# Nanobody replacements against an alphaproteobacterial phosphocarrier protein

Target, a phosphocarrier protein from Alphaproteobacteria: MTDRCVTLCNERGLHARASAKFVRLAGEFDAEVTVDKAGQSVVGTSIMGLMLLAAACGEAIRIRAEGPEAEAAVAALADLVGRGFDE

Starting nanobody, numbered sequentially along the chain: QVQLQESGGGLVQAGGSLRLSCAASGRTFGIRYMGWFRQAPGKEREFVAAVSTRDGITYNADSVKGRFTISRDNAKNTVSLQMNSLKPEDTAVYYCAAEVFDPRTGYSYLYWGQGTQVTVSS

Predicted structure:
């Protein structure tokens, strides 16, 4: 299992479009992705799951992955979050 | 293909209550979540409440906890949002949303209703 904590830097946080970008990228890897915030865990391939975390700008999430491409998935997803979902 | 139809919006005084309903039709198998989002003028659409179709667990945004209650009728593919103790800041267009997961492709799709206006006057 590979994980990384990242802080959201886009003004809108994990809103609908950001969550859709996250889910699309997560689905490109042979890995099971999970996202944690404040004691809640959601599947990283669920748009509504990510949105219900209500993660705002300046708040941290933990990206976890298991599988053959877990390290690549975590790195790519952390980078996407770090770029503010290209917003 | 899922169609969502909201109802129950309207004008209400602060402190009042409204009950929103949303009916899903079309190819509704595979719906994993149903819920409500809202968008006030000049603001981004934000999460309000959701319910998981698998286990019935409900989720509420902090701003509405204790005031709004989401419920679901599995037999009718209908979700309702009971909104109590309404405040002027709850004024928004409320959108029903449904997430469909396709296990054959591994993709999920988010469907939206047309929205229903809720206006809370002071």
């Amino acid at each position: 299992m590979t994980d990384r904590c990242v802080t959201l830097c886009n003004e809108r946080g994990l809103h609908a479009r950001a969550s859709a970008k996250f889910v699309r990228l997560a689905g490109e890897f042979d890995a099971e992705v999970t996202v944690d915030k404040a004691g809640q865990s959601v599947v990283g391939t669920s748009i509504m799951g990510l949105m219900l975390l209500a993660a705002a700008c300046g708040e941290a999430i933990r990206i976890r992955a298991e599988g053959p491409e877990a390290e690549a998935a975590v790195a790519a997803l952390a980078d996407l979050v770090g770029r503010g979902f290209d917003e | 293909q899922v169609q969502l139809q909201e109802s129950g919006g309207g004008l209400v005084q602060a402190g009042g209550s409204l009950r929103l309903s949303c009916a899903a039709s079309g190819r509704t198998f595979g719906i994993r979540y149903m819920g409500w989002f809202r968008q006030a003028p000049g603001k981004e659409r934000e999460f309000v409440a959701a319910v998981s179709t698998r286990d019935g667990i409900t989720y509420n945004a902090d701003s509405v906890k204790g005031r709004f209650t989401i419920s679901r009728d599995n037999a009718k593919n209908t979700v309702s949002l009971q909104m109590n103790s309404l405040k002027p800041e709850d004024t928004a267009v409320y959108y029903c949303a449904a997430e469909v997961f396709d296990p054959r492709t591994g993709y999920s799709y988010l469907y939206w209703g047309q929205g229903t206006q809720v206006t809370v006057s002071s």

All structures and binding changes came from computational prediction, and none was measured in the lab.

## CDR3 and the target's T45–M48 stretch

For E99S with S108I, predicted binding was greatly weakened relative to the starting nanobody, which remained the reference. Binder E99 had hydrogen-bonded to target S46 and the backbone of I47 and M48, and binder S108 to the backbone of target T45. The mutant could not be placed reliably. Serine was probably too short to replace the glutamate, although the two replacements were not separated.

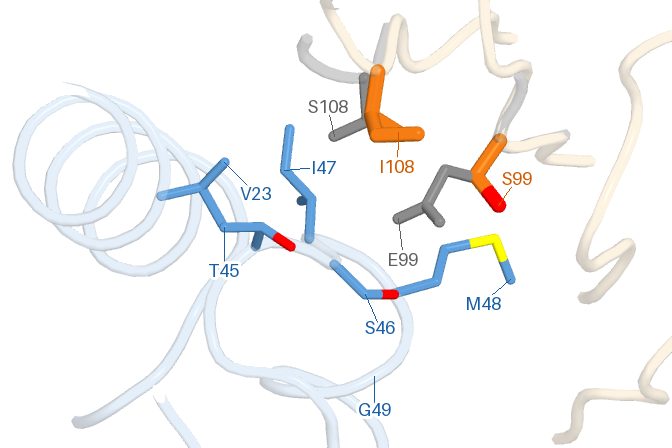
E99S and S108I laid onto the earlier pose near target T45–G49, with old side chains gray, new ones orange and target residues blue. Each close-up shows one of several predicted models, with close polar atoms joined by dashes; a bond that most other predictions lack is treated as absent in the text.

The G106R/S108P mutant, modelled with the target, was seemingly a much stronger binder and became the reference. Proline gave up the serine's hydrogen bond and rested against target V23 and I47, while neither residue at 106 made a consistent contact. Nonpolar packing and a stiffer CDR3 were plausible causes, but neither replacement could be credited alone.

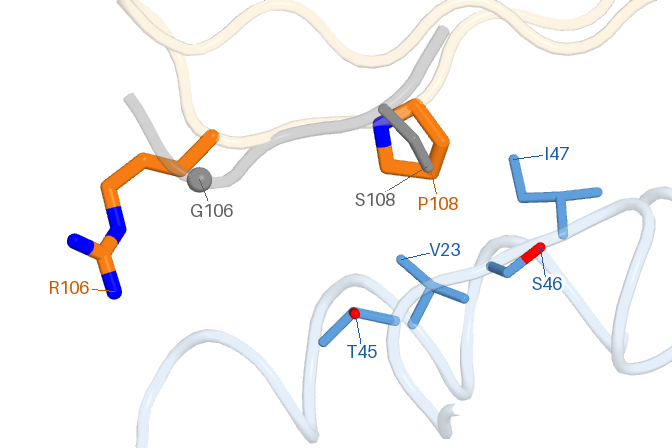
S108P and G106R, shown with target V23, T45, S46 and I47.

## CDR2 and CDR3 side chains

With Y59L in CDR2, binding was expected to fall sharply, and the reference was kept. Leucine still touched target L52, but the pose shifted. Binder F47 moved from target L52 to M51 and binder P108 reached target T45, while binder A97 and Y107 lost target M48 and R24, respectively. The tyrosine may have helped set the nanobody's orientation.

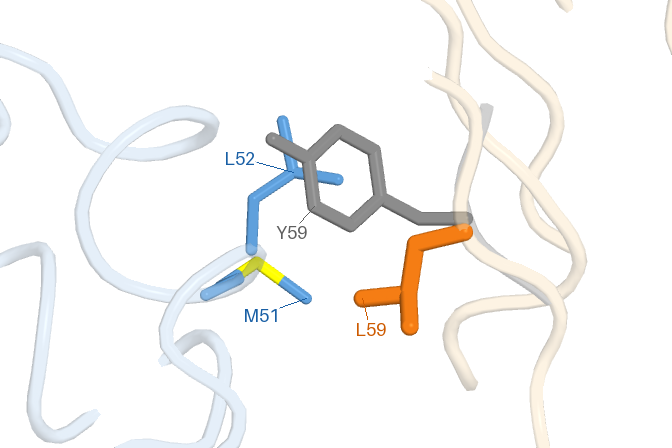
Y59L beside target M51 and L52, with the old binder laid onto the new pose.

The predicted call for Y107F in CDR3 was flat, so it was not adopted. Both rings lay against target V23, R24 and I47, suggesting that the hydroxyl added little.

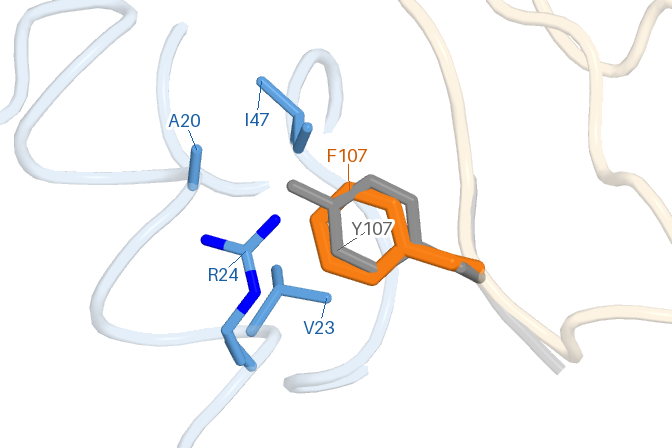
Y107F, shown with target A20, V23, R24 and I47.

For R54S with Y107L, predicted binding was about unchanged, and the reference stood. Neither residue at CDR2 position 54 held a regular contact. Leucine at 107 lost the ring's contacts with target V23, R24 and I47, so these appeared dispensable, unless R54S had offset their loss.

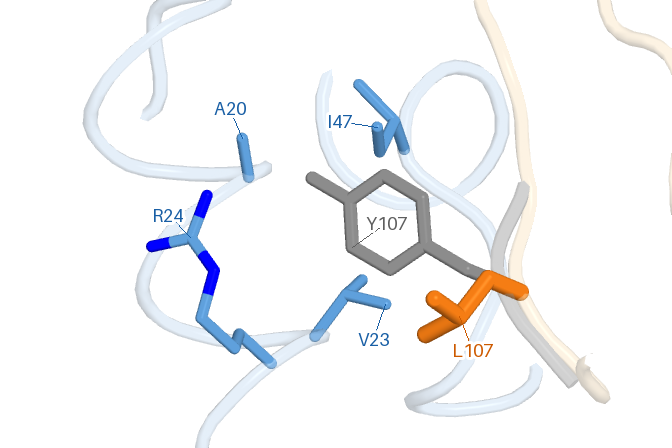
Y107L, shown with target A20, V23, R24 and I47.

The modelled Y59F mutant was seemingly a weaker binder and was set aside. Phenylalanine kept target L52 and added Q40 and V42, so the contacts did not explain the decline. Together with Y59L, this suggested that both ring and hydroxyl mattered, although no hydrogen bond from that hydroxyl to the target was seen.

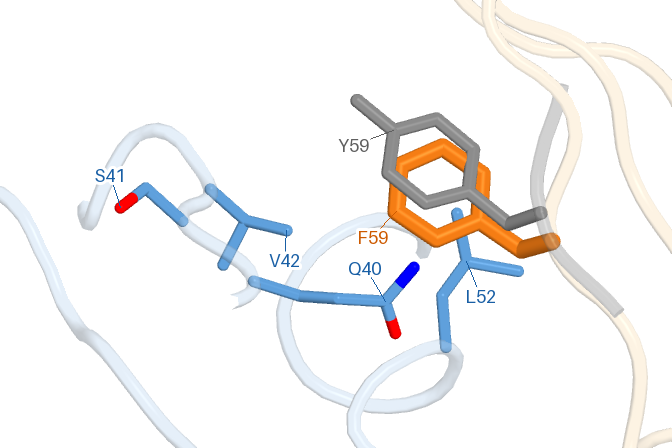
Y59F, shown with target Q40, S41, V42 and L52.

## CDR1 and CDR3 around target M48

With G35V and E99G, binding was expected to decrease steeply, leaving the reference in place. Binder G35 in CDR1 had only grazed target M48, whereas binder E99 had supplied the hydrogen bonds to target S46–M48. No dependable complex emerged. Glycine had no side chain to make those bonds, but this pair alone could not assign the cause.

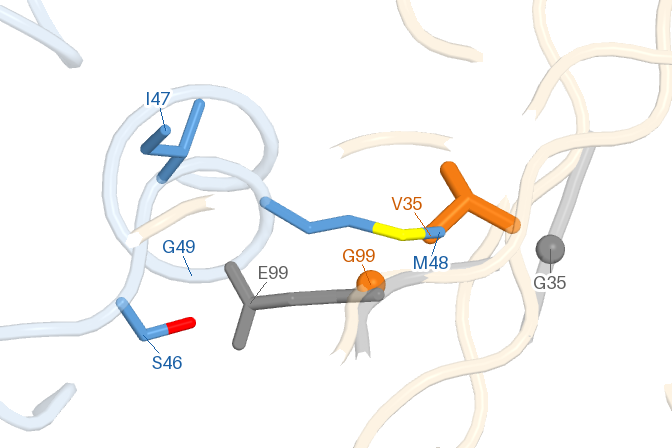
E99G and G35V laid onto the earlier pose near target S46–G49.

The predicted call for Y33F with L110I was down, and neither was kept. In CDR1, phenylalanine retained the tyrosine's contacts with target M48, G49 and L52. In CDR3, isoleucine kept the leucine's contact with target M48 and added I47. The contacts did not show whether the missing hydroxyl or the altered branching was responsible.

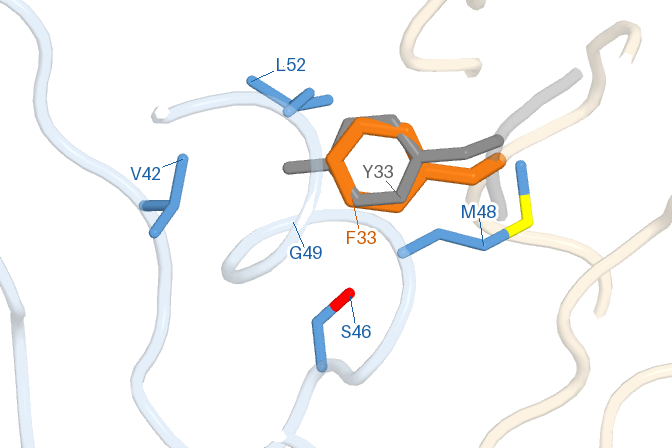
Y33F, shown with target V42, S46, M48, G49 and L52.

For G35V alone, predicted binding improved, and this mutant became the reference. Valine packed against target M48, probably filling space that glycine had left beside the nonpolar methionine. Elsewhere, binder R32 gained hydrogen bonding to target T45, binder F101 met the same threonine, and binder R106 bonded to the backbone of target G27. Binder F37, E44 and A97 lost their packing against target M51, R12 and M48, respectively. The result pointed to E99G as the damaging half of the earlier pair.

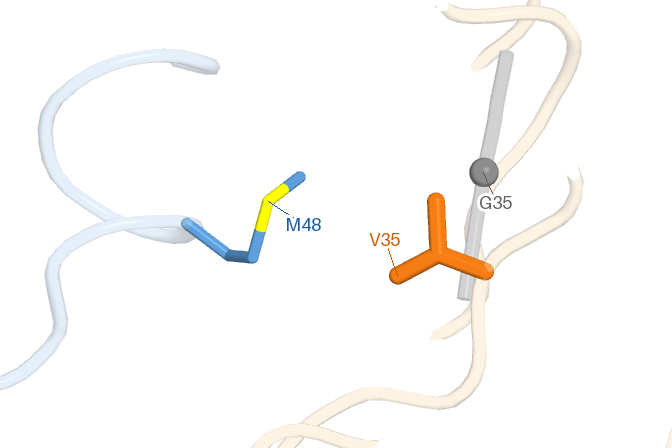
G35V, shown with target M48.

The R32Y mutant in CDR1 was seemingly a stronger binder in the model and became the new reference. Arginine had hydrogen-bonded to both the side chain and backbone of target T45. Tyrosine kept the side-chain bond and also lay across target V43, T45 and S46. Its broad ring probably covered this partly polar surface better than the flexible arginine had.

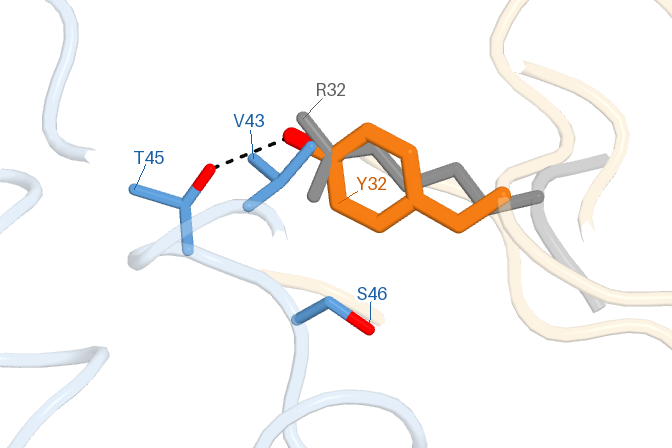
R32Y, shown with target V43, T45 and S46.

With Y33R, binding was expected to drop heavily, and the reference was retained. The tyrosine had covered target M48, G49 and L52, whereas the mutant had no trustworthy pose. That nonpolar patch probably suited a ring and offered nothing to balance a positive charge.

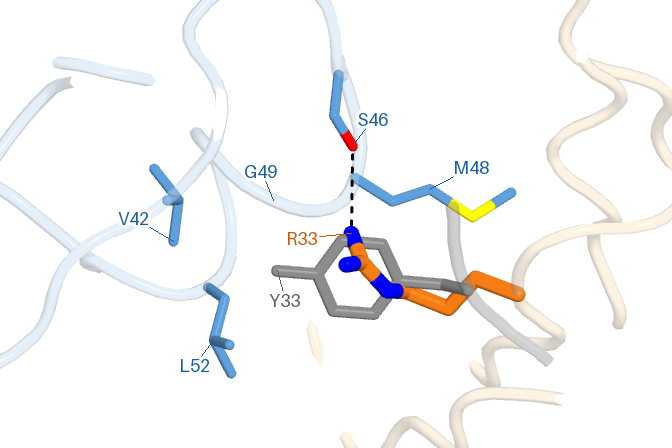
Y33R, shown with target V42, S46, M48, G49 and L52.

## Contacts across the three loops

The predicted call for Y107R was down, so tyrosine stayed. Arginine lost target V23 and I47 and remained against R24, bringing two positive charges together, while binder F47 picked up target M48. Because the leucine mutant had shed the ring's contacts at no evident cost, repulsion was the likelier explanation.

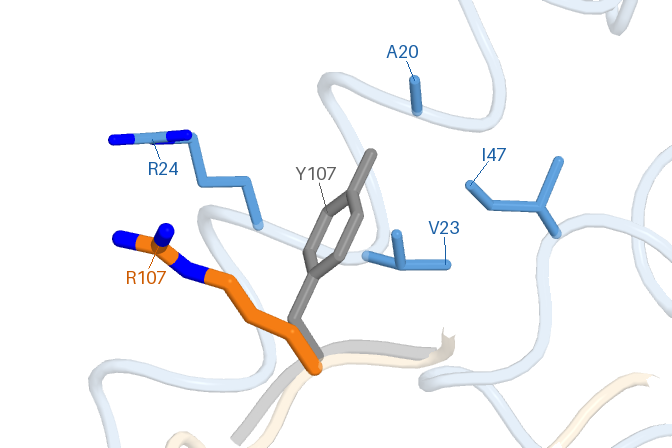
Y107R, shown with target A20, V23, R24 and I47.

For Y59L with E99N, predicted binding was greatly weakened, and the reference held. Binder Y59 had contacted target L52 and binder E99 had gripped target S46–M48, but the mutant could not be positioned with confidence. Asparagine, shorter and uncharged, may have failed to reproduce the glutamate's bonds. However, Y59L had already been very costly alone, so the share due to E99N was unclear.

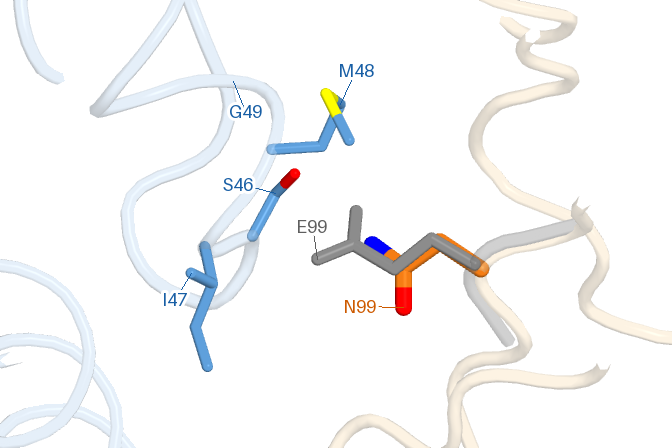
E99N laid onto the earlier pose near target S46–G49.

The modelled P108G mutant was seemingly a weaker binder and was not carried forward. Proline's packing against target V23, T45 and I47 gave way to a hydrogen bond between the glycine and T45 backbones. Binder F101 lost target T45, while binder Y107 gained it and binder F47 gained target M48. As with the original serine, a hydrogen bond here seemed worth less than proline's packing and rigidity.

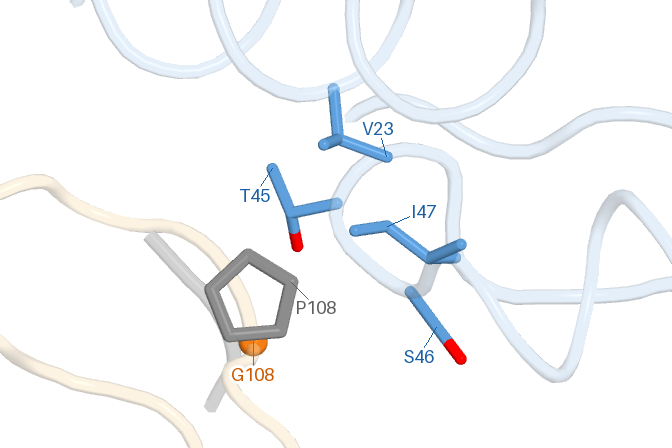
P108G, shown with target V23, T45, S46 and I47.

With R54K, binding was expected to stay level with the reference, which was kept. Arginine had by now come to rest against target V43, and lysine only brushed it, while binder F37 gained target M48. The V43 contact from this position appeared to matter little.

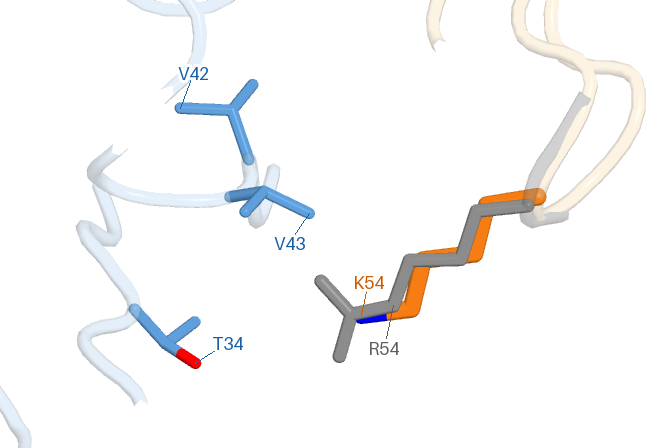
R54K, shown with target T34, V42 and V43.

The predicted call for Y33F with P108R was far down, and both were dropped. Binder Y33 had covered target M48, G49 and L52, and binder P108 target V23, T45 and I47, but no reliable pose was found for the mutant. A long, charged side chain probably fitted the proline's compact site poorly, though Y33F may also have contributed.

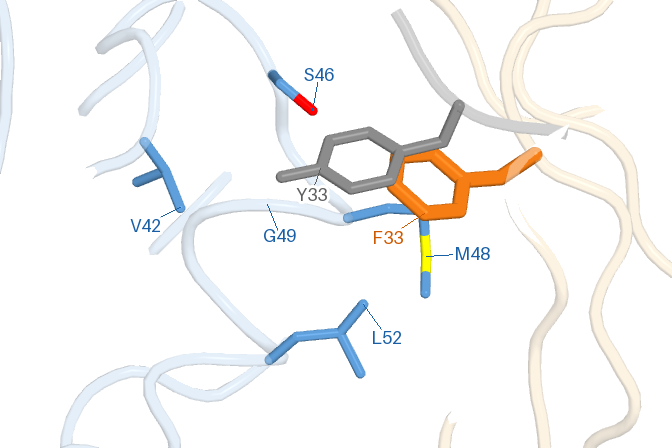
Y33F, shown with target V42, S46, M48, G49 and L52.

For R54L, predicted binding was essentially unchanged, and arginine was retained. Leucine, like lysine, loosened the contact with target V43 to a light touch. Neither charge nor close packing seemed necessary at this position.

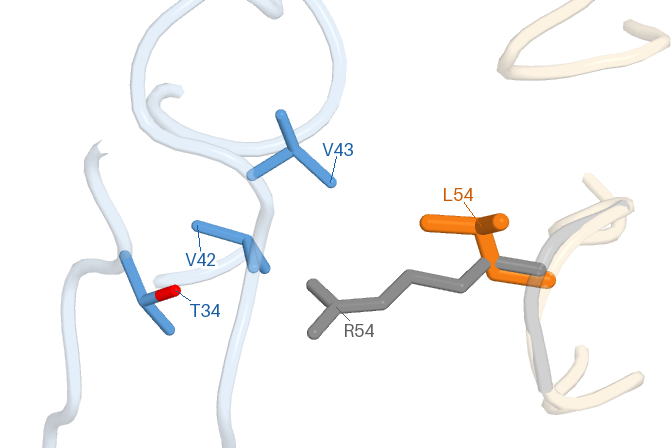
R54L, shown with target T34, V42 and V43.

## What the predictions favored on this target

The best design carried R32Y, G35V, G106R and S108P. It had a confidently modelled interface and was predicted to bind far better than the starting nanobody.

Final nanobody: QVQLQESGGGLVQAGGSLRLSCAASGRTFGIYYMVWFRQAPGKEREFVAAVSTRDGITYNADSVKGRFTISRDNAKNTVSLQMNSLKPEDTAVYYCAAEVFDPRTRYPYLYWGQGTQVTVSS

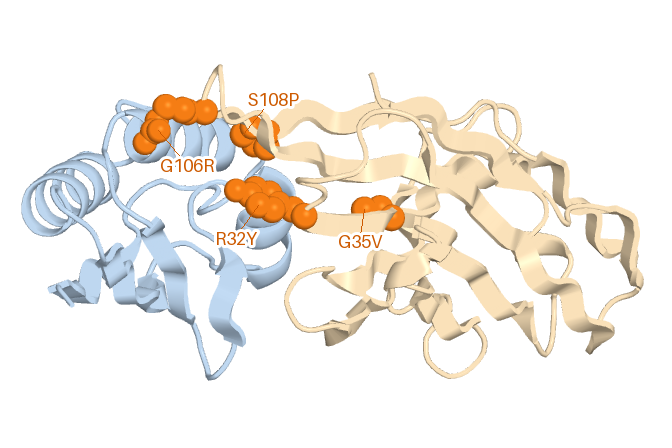
The whole final complex, with the target pale blue, the binder pale orange and side chains that differ from the start as orange spheres.

The predictions favored a polar anchor surrounded by close packing. Binder E99 provided the anchor at target S46 and the backbone of I47 and M48. Every mutant lacking it lost a reliable pose, although each also carried a second replacement. Around it, the models preferred tyrosine at binder 33 over target M48, G49 and L52, valine at 35 against target M48, and tyrosine at 59 beside target L52, which binder F47 also contacted.

The neighboring surface favored tyrosine at binder 32 across target V43, T45 and S46, and proline at 108 against target V23, T45 and I47. Binder R106 ended up hydrogen-bonded to the backbone of target G27 and F29, but its own contribution was never isolated. Binder position 54 tolerated every side chain tried, and 107 appeared to accept aromatic or aliphatic ones.

The predictions argued against positive charge at binder 33 or at 107 beside target R24, against shortening E99, and against trading P108 for a flexible residue. They also disfavored replacing Y59, even with a phenylalanine that touched more of the target.